# Side-chain substitutions in a minibinder against a DinB family protein

The target was a DinB family protein from Planctomycetota.

Target sequence: MTDMDRNLIDLYEDGGRKLVKAIDGLTEADRVSFPVPGTWSINQLVAHLTDCDLVFSDRMKRVIAEEKPTLTGFDESKWVEGLHYQSQSAPDLVALFDLNRRVMTNVLRLLPPEAFARTGTHTDKGVQTVEDILRYAVNHLDHHLKFLYAKREALGKLMW

Starting binder sequence: VKFPLLSDNSEETLKYQKLYIKYKKGEITLEEIAKEFDDSFFDKMKNLDSGTDPFFKLLLKAKQ

Computed backbone of the complex, before any changes:
């Protein structure tokens, strides 16, 4: 396992803790409110993060275990509406995110180094390696946490 | 219940969130926010204005 892959796995695993902590101290009313007009609620954002993480881990599993799989995208706006993100349990969602990260981390740490270079083809984005998907999962959480913290600031409920 | 139209994914939406917070604190004016965005942003915002959020009406007026 390369030093780069080991670092990405460590960041990926820590993402579960970060998301759980990111909703600490918020009431249900806080999470379903819209503190910044025209943007998602924290509840919708957490549901989006959790569903994306399930998709990312599914893609990695397919690339690891299958031969050059086809990977598909989804329309995030249709998922927010059609899967009722505003009605979901944020505590349950962050627990699922954390557990999914821990289970997938155990898979990643057992891989031989060459497995991180295995490929699948995303219908819109083209060829992706296991390492590419892993890196994207790490960056995707960190990107959306910036939005979550801005909503906390708008609520007057910064963690710091 | 309406769903938001701006996705929490773009750097433009993050910028909007930060500027809105500054406005709520009295640190920036509506006119200053309006200067930070182009016509495409305001076209999206018109779709959010269903008469339910006065901030969008004020920001659209400040654009002009």
């Amino acid at each position: 396992m390369t030093d780069m892959d080991r670092n990405l796995i460590d960041l990926y695993e820590d993402g579960g803790r970060k998301l759980v902590k990111a909703i600490d101290g918020l009431t249900e009313a806080d999470r379903v409110s819209f503190p910044v007009p025209g943007t998602w609620s924290i509840n919708q954002l957490v549901a989006h993060l959790t569903d994306c993480d399930l998709v990312f881990s599914d893609r990695m599993k397919r690339v690891i275990a299958e031969e050059k799989p086809t990977l598909t995208g989804f329309d995030e706006s249709k998922w927010v509406e059609g899967l009722h993100y505003q009605s979901q349990s944020a505590p349950d969602l962050v627990a699922l995110f954390d557990l999914n990260r821990r289970v997938m981390t155990n898979v990643l740490r057992l891989l031989p180094p060459e497995a991180f270079a295995r490929t699948g083809t995303h219908t819109d984005k083209g060829v992706q390696t296991v390492e590419d998907i892993l890196r994207y999962a790490v960056n995707h959480l960190d990107h959306h946490l910036k939005f979550l913290y801005a909503k906390r600031e708008a609520l007057g409920k910064l963690m710091w | 219940v309406k769903f938001p139209l701006l996705s929490d994914n773009s750097e433009e939406t993050l910028k909007y969130q930060k500027l809105y917070i500054k406005y709520k604190k009295g640190e920036i004016t509506l006119e200053e926010i309006a200067k930070e965005f182009d016509d495409s942003f305001f076209d999206k915002m018109k779709n959010l204005d269903s008469g339910t959020d006065p901030f969008f009406k004020l920001l659209l007026k400040a654009k002009q």

All structures and binding outcomes below are a model's predictions of the interface, computed rather than measured.

## Helix 1 and the N-terminal loop

The first step, Y16A in the binder's helix 1, was predicted to destabilize the complex severely relative to the starting design, the initial reference. The tyrosine had rested against target V36 and T39 and hydrogen-bonded to the backbone of P37. Alanine offers neither the ring nor the hydroxyl, which may explain why the variant could not be placed reliably.

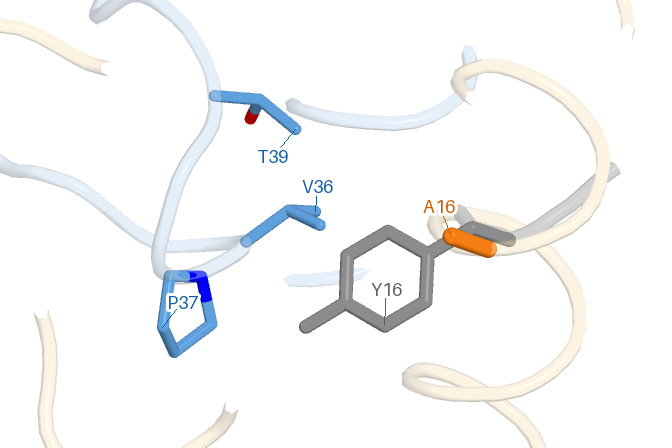
Y16A beside target V36, P37 and T39, with the old side chain in gray, the new one in orange and target residues in blue. In every panel, a dashed line is a polar contact in that particular model; some don't hold up in repeat predictions, and the text doesn't count them.

Combining Y20H, I21M, L48N and F56Y brought a large predicted loss and no dependable binding mode. In helix 1, Y20 had covered target V36 and P37, and I21 had met A150, E153 and A154. F56 in helix 4 had touched target P37 and G38, while loop residue L48 had no regular partner. Added polarity may have suited these largely nonpolar contacts poorly, but no substitution could be singled out.

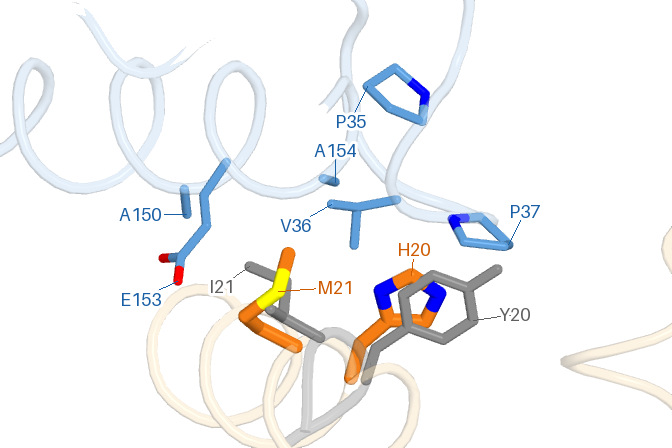
I21M and Y20H with target V36, P37, A150, E153 and A154.

D8W, in the N-terminal loop, was predicted to destabilize the complex. The aspartate had hydrogen-bonded to the backbone of target W40, formed a salt bridge with K151, lain against F147 and bonded to H144 through its own backbone. Tryptophan merely grazed target E76 and F147, and binder S7, N9 and Q17 also lost hydrogen bonds. The site appeared to favor a small acid over a bulky ring.

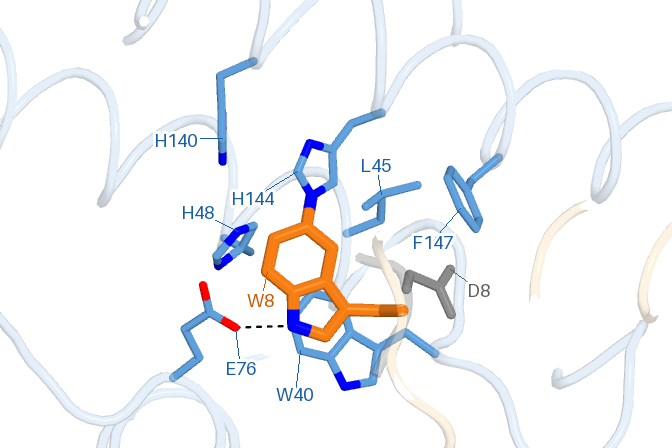
D8W among target W40, E76, H144 and F147.

L5F, in the same loop, gave a predicted gain and became the reference. Leucine had only brushed target G38, whereas phenylalanine lay against it and formed a backbone-to-backbone hydrogen bond. The ring may have seated the loop more closely, outweighing the lost hydrogen bond between binder Q17 and target T39.

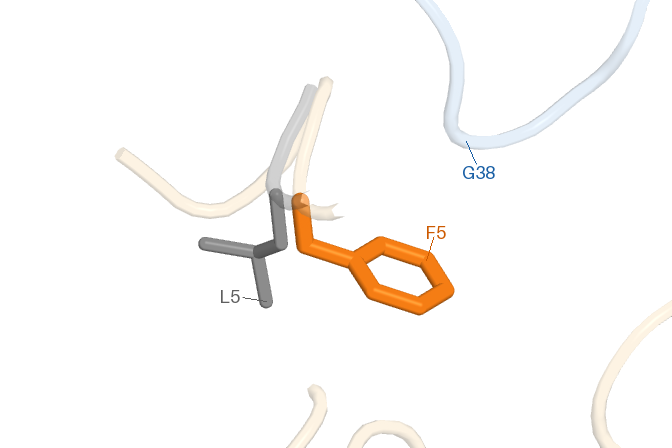
L5F next to target G38.

With K25I in helix 1 came a large predicted loss, and the binder's position became uncertain. Lysine had formed a salt bridge with target E153. Isoleucine cannot pair with a carboxylate, so the charge probably mattered.

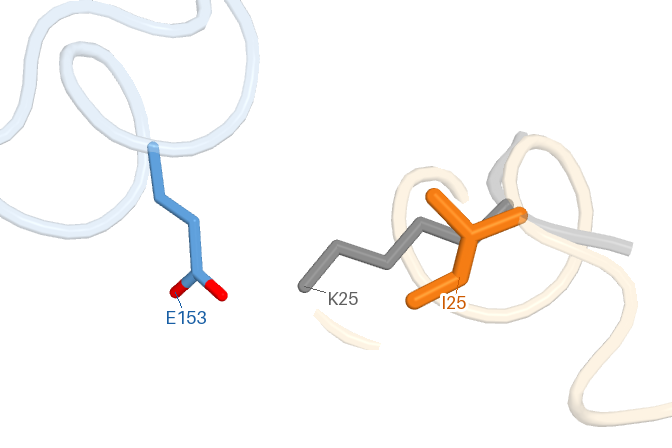
K25I, overlaid on the reference pose, near target E153.

Together, D8N, N9Y, L14Q and F56Y were predicted to destabilize the complex greatly, leaving no trustworthy structure. Loop residue N9 had bonded to target H143 and touched H144, while L14 in helix 1 had leaned on K146 and F147. Neutralizing D8, enlarging N9 or making L14 or F56 more polar could each have contributed.

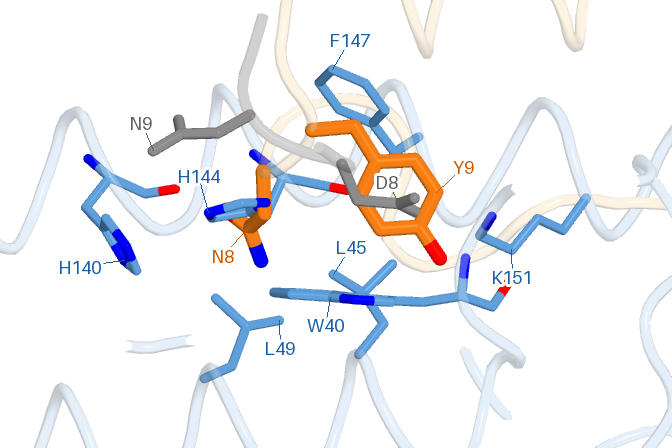
N9Y and D8N, overlaid on the reference pose, with target W40, H144, F147 and K151.

## The surface around target F147

T13V and Q17I, both in helix 1, were predicted to stabilize the complex and were carried forward. Valine kept threonine's contact with target F147. Isoleucine gave up glutamine's hydrogen bond to target K151 and its contact with A150, but retained V36 and T39 and lay against F147 and K151. Binder S7 also gained contacts with target W40 and S77, and D8 with L45. Greater hydrophobicity around the F147 ring plausibly helped, although the two substitutions were never separated.

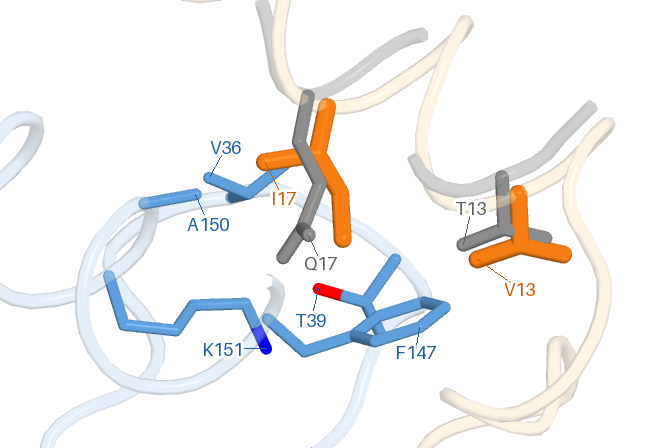
Q17I and T13V with target V36, T39, F147, A150 and K151.

The predicted loss from E11M, in helix 1, was large. Glutamate had paired with target K146, whereas methionine only skimmed H143, and the new contacts of binder S7 and D8 disappeared. Removing the negative charge may have unsettled the neighboring loop.

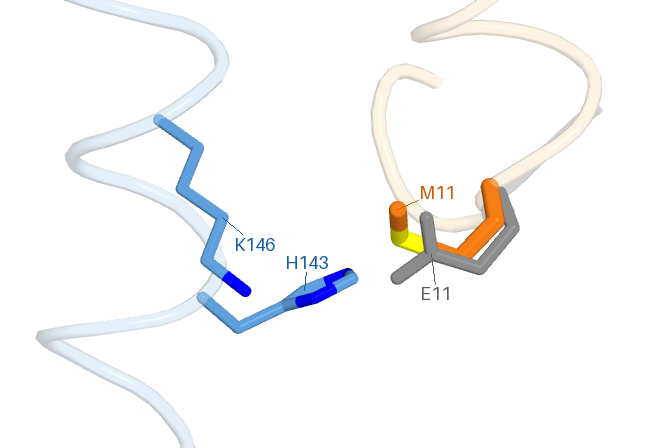
E11M near target H143 and K146.

A step joining S7R, D8L, I17T and F55I was predicted to destabilize the complex sharply. Neither R7 nor L8 held on to the target, and T17 retained only target V36. In helix 4, I55 met target P37 more fully than phenylalanine had, but binder P4 left T39, W40 and Q44. Loss of the loop's polar anchoring was a plausible cause, though not an isolated one.

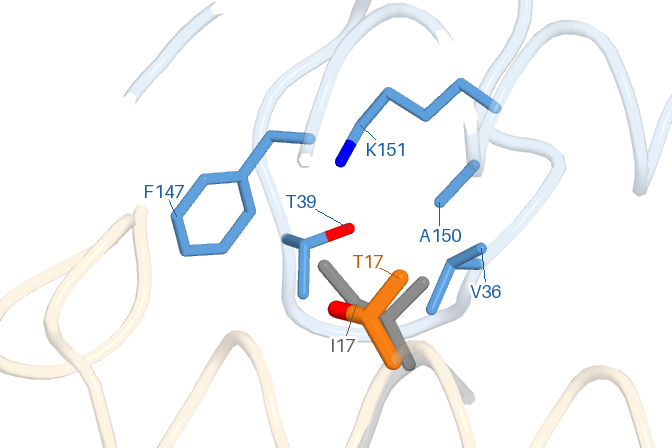
I17T with target V36, T39, F147, A150 and K151.

F5H, L6I, N9T and Y16V produced a large predicted loss. H5 shifted from target G38 to W40, and I6 kept leucine's backbone bond to G38 without its close fit against G38 and T39. T9 preserved asparagine's contacts with target E76, H143 and H144, but V16 fell out of contact and binder P4 again lost its partners. The damage thus appeared to center on the target's V36–W40 loop.

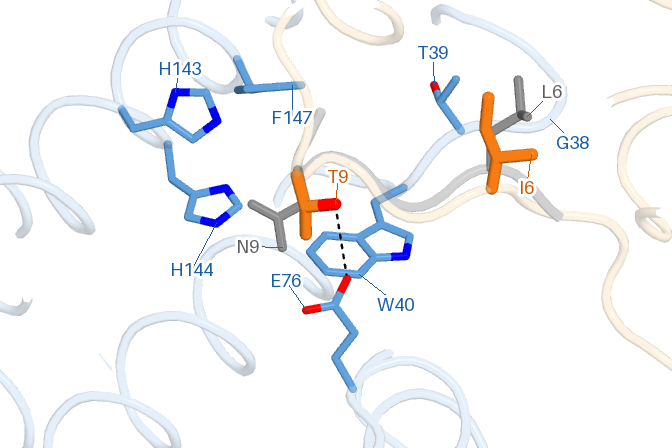
N9T and L6I with target G38, T39, E76, H143 and H144.

For E11R, V13Y, Y16F and D53E, the predicted loss was also large, with no reliable placement. These substitutions reversed the charge facing target K146, added bulk at F147, removed the tyrosine hydroxyl near P37 and lengthened a loop residue that had touched P37. Their separate effects were unresolved.

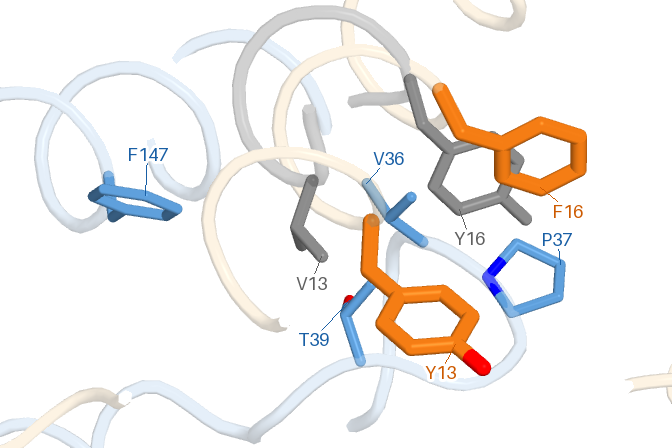
V13Y and Y16F, overlaid on the reference pose, with target V36, P37, T39 and F147.

F5M, L6K, I17H and I21F were predicted to destabilize the complex considerably. M5 moved to target T39 and K6 to S77, abandoning the backbone bonds to G38, and binder P4 lost its contacts. H17 added target A150 and a hydrogen bond to K151, while F21 lost A150. The extra contacts at position 17 apparently could not compensate for the rearranged loop.

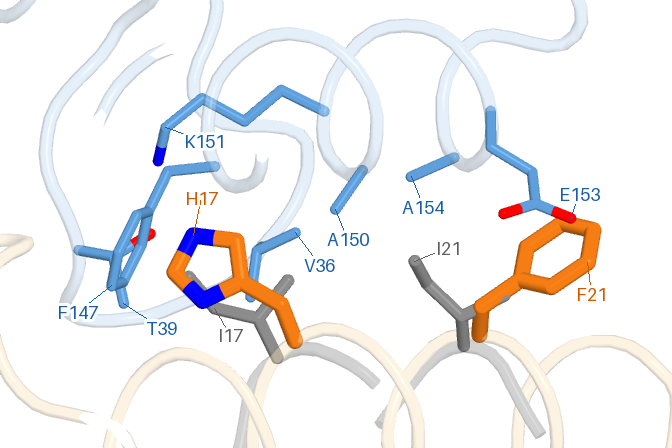
I17H and I21F with target V36, F147, A150, K151, E153 and A154.

## The contacts along target F34 to W40

V1M, S7P, E11D and F56I yielded a predicted gain, and all entered the reference. At the N-terminus, M1 lost valine's contact with target F34. P7 exchanged serine's hydrogen bond to target S77 for contact with E76 while staying against W40, and I56 kept P37 but not G38. Binder F5 gained target F34 and T39, and P4 moved to E81, so proline may have stiffened the loop in a favorable shape.

D11 lost the salt bridge to target K146 and only grazed H143. That bridge was therefore dispensable here, and its loss alone may not explain E11M.

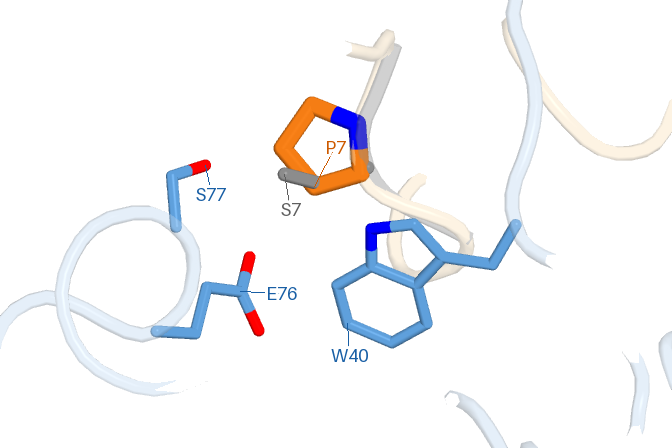
S7P with target W40, E76 and S77.

The reversion I56F was predicted to destabilize the complex, so isoleucine stayed. Phenylalanine regained target G38 alongside P37, while binder N9 lost contact with target H144. This isolated a preference for isoleucine in this background, though the local contacts did not explain it.

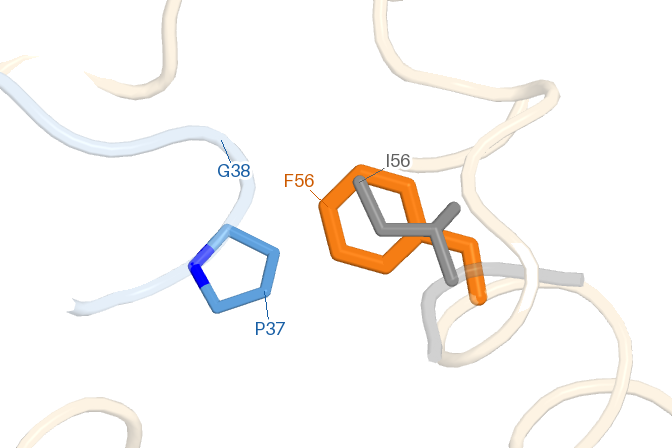
I56F beside target P37 and G38.

Pairing D8K with Y16W led to a large predicted loss and an ill-defined complex. Lysine put a positive charge where aspartate had paired with target K151, and tryptophan replaced the tyrosine bonded to the P37 backbone. Either could have been responsible.

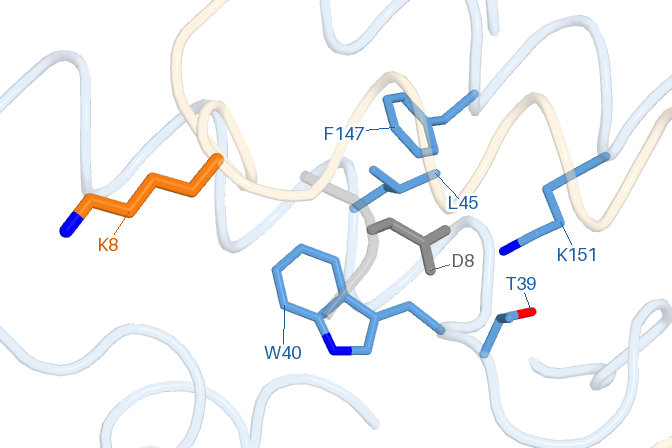
D8K, overlaid on the reference pose, with target T39, W40, L45, F147 and K151.

## The far end of helix 1

L14E, I21F, K25E and L48W were predicted to destabilize the complex strongly. E14 formed a salt bridge with target K146 and kept F147, F21 retained isoleucine's partners, and W48 settled against G38. However, E25 lost the pairing with target E153, and the N-terminal loop shifted, drawing binder F5 off F34 and T39. Repulsion from E153 would fit the K25I result, but was not tested alone.

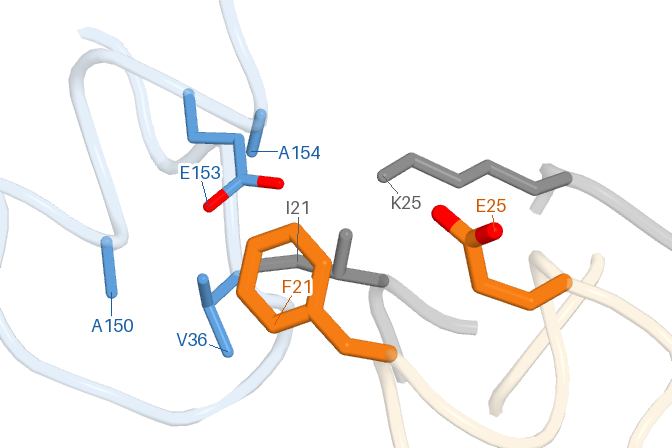
I21F and K25E with target V36, A150, E153 and A154.

K24R left the predicted stability essentially unchanged and was not retained. Neither side chain at this helix 1 position engaged the target consistently, and the charge was conserved.

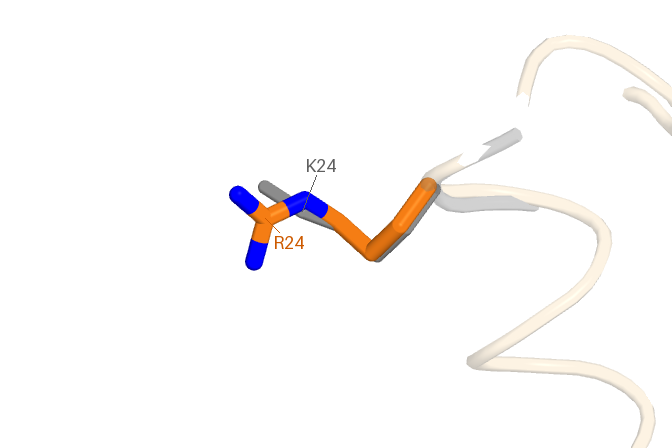
K24R, with no target residue close enough to be drawn.

K22R was neutral in the prediction and was not adopted. Here too, lysine and arginine on helix 1 both lacked a lasting target partner.

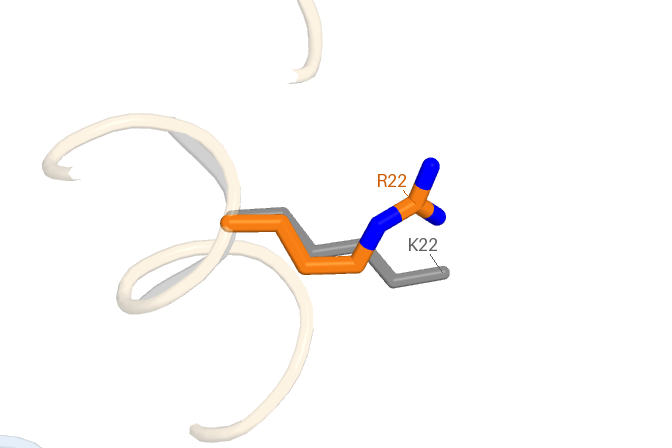
K22R, with no target residue near enough to appear.

## The interface as a whole

The best design carried V1M, L5F, S7P, E11D, T13V, Q17I and F56I. It showed a large predicted gain over the start, with a confidently modelled interface.

Final binder sequence: MKFPFLPDNSDEVLKYIKLYIKYKKGEITLEEIAKEFDDSFFDKMKNLDSGTDPFIKLLLKAKQ

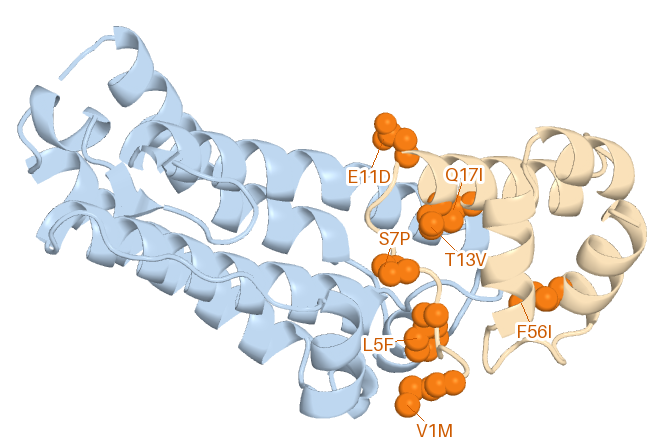
The final complex, with the target in pale blue, the binder in pale orange and side chains that differ from the start as orange spheres.

The predictions favored a binder gripping both the target's F34–W40 loop and its H143–A154 helical surface. On the loop, they favored phenylalanine at binder position 5, against target F34, T39, W40 and Q44, and a backbone bond from L6 to G38. They also favored tyrosine at 16 and isoleucine at 56, both reaching target P37.

On the helical surface, they favored a small acid at binder position 8, between target W40 and K151, and a positive residue at 25, facing E153. Nonpolar side chains at 13, 14 and 17 covered target F147, with I21 beside A150 and A154. Proline at 7, asparagine at 9 and an acid at 11 belonged to the best combination, though the first two were never varied alone.

The predictions argued against truncating binder Y16, replacing D8 with a bulky residue, or putting hydrophobic residues at 11 or 25. Exchanging lysine for arginine away from the interface offered no predicted benefit, and new contacts did not rescue variants that lost established ones.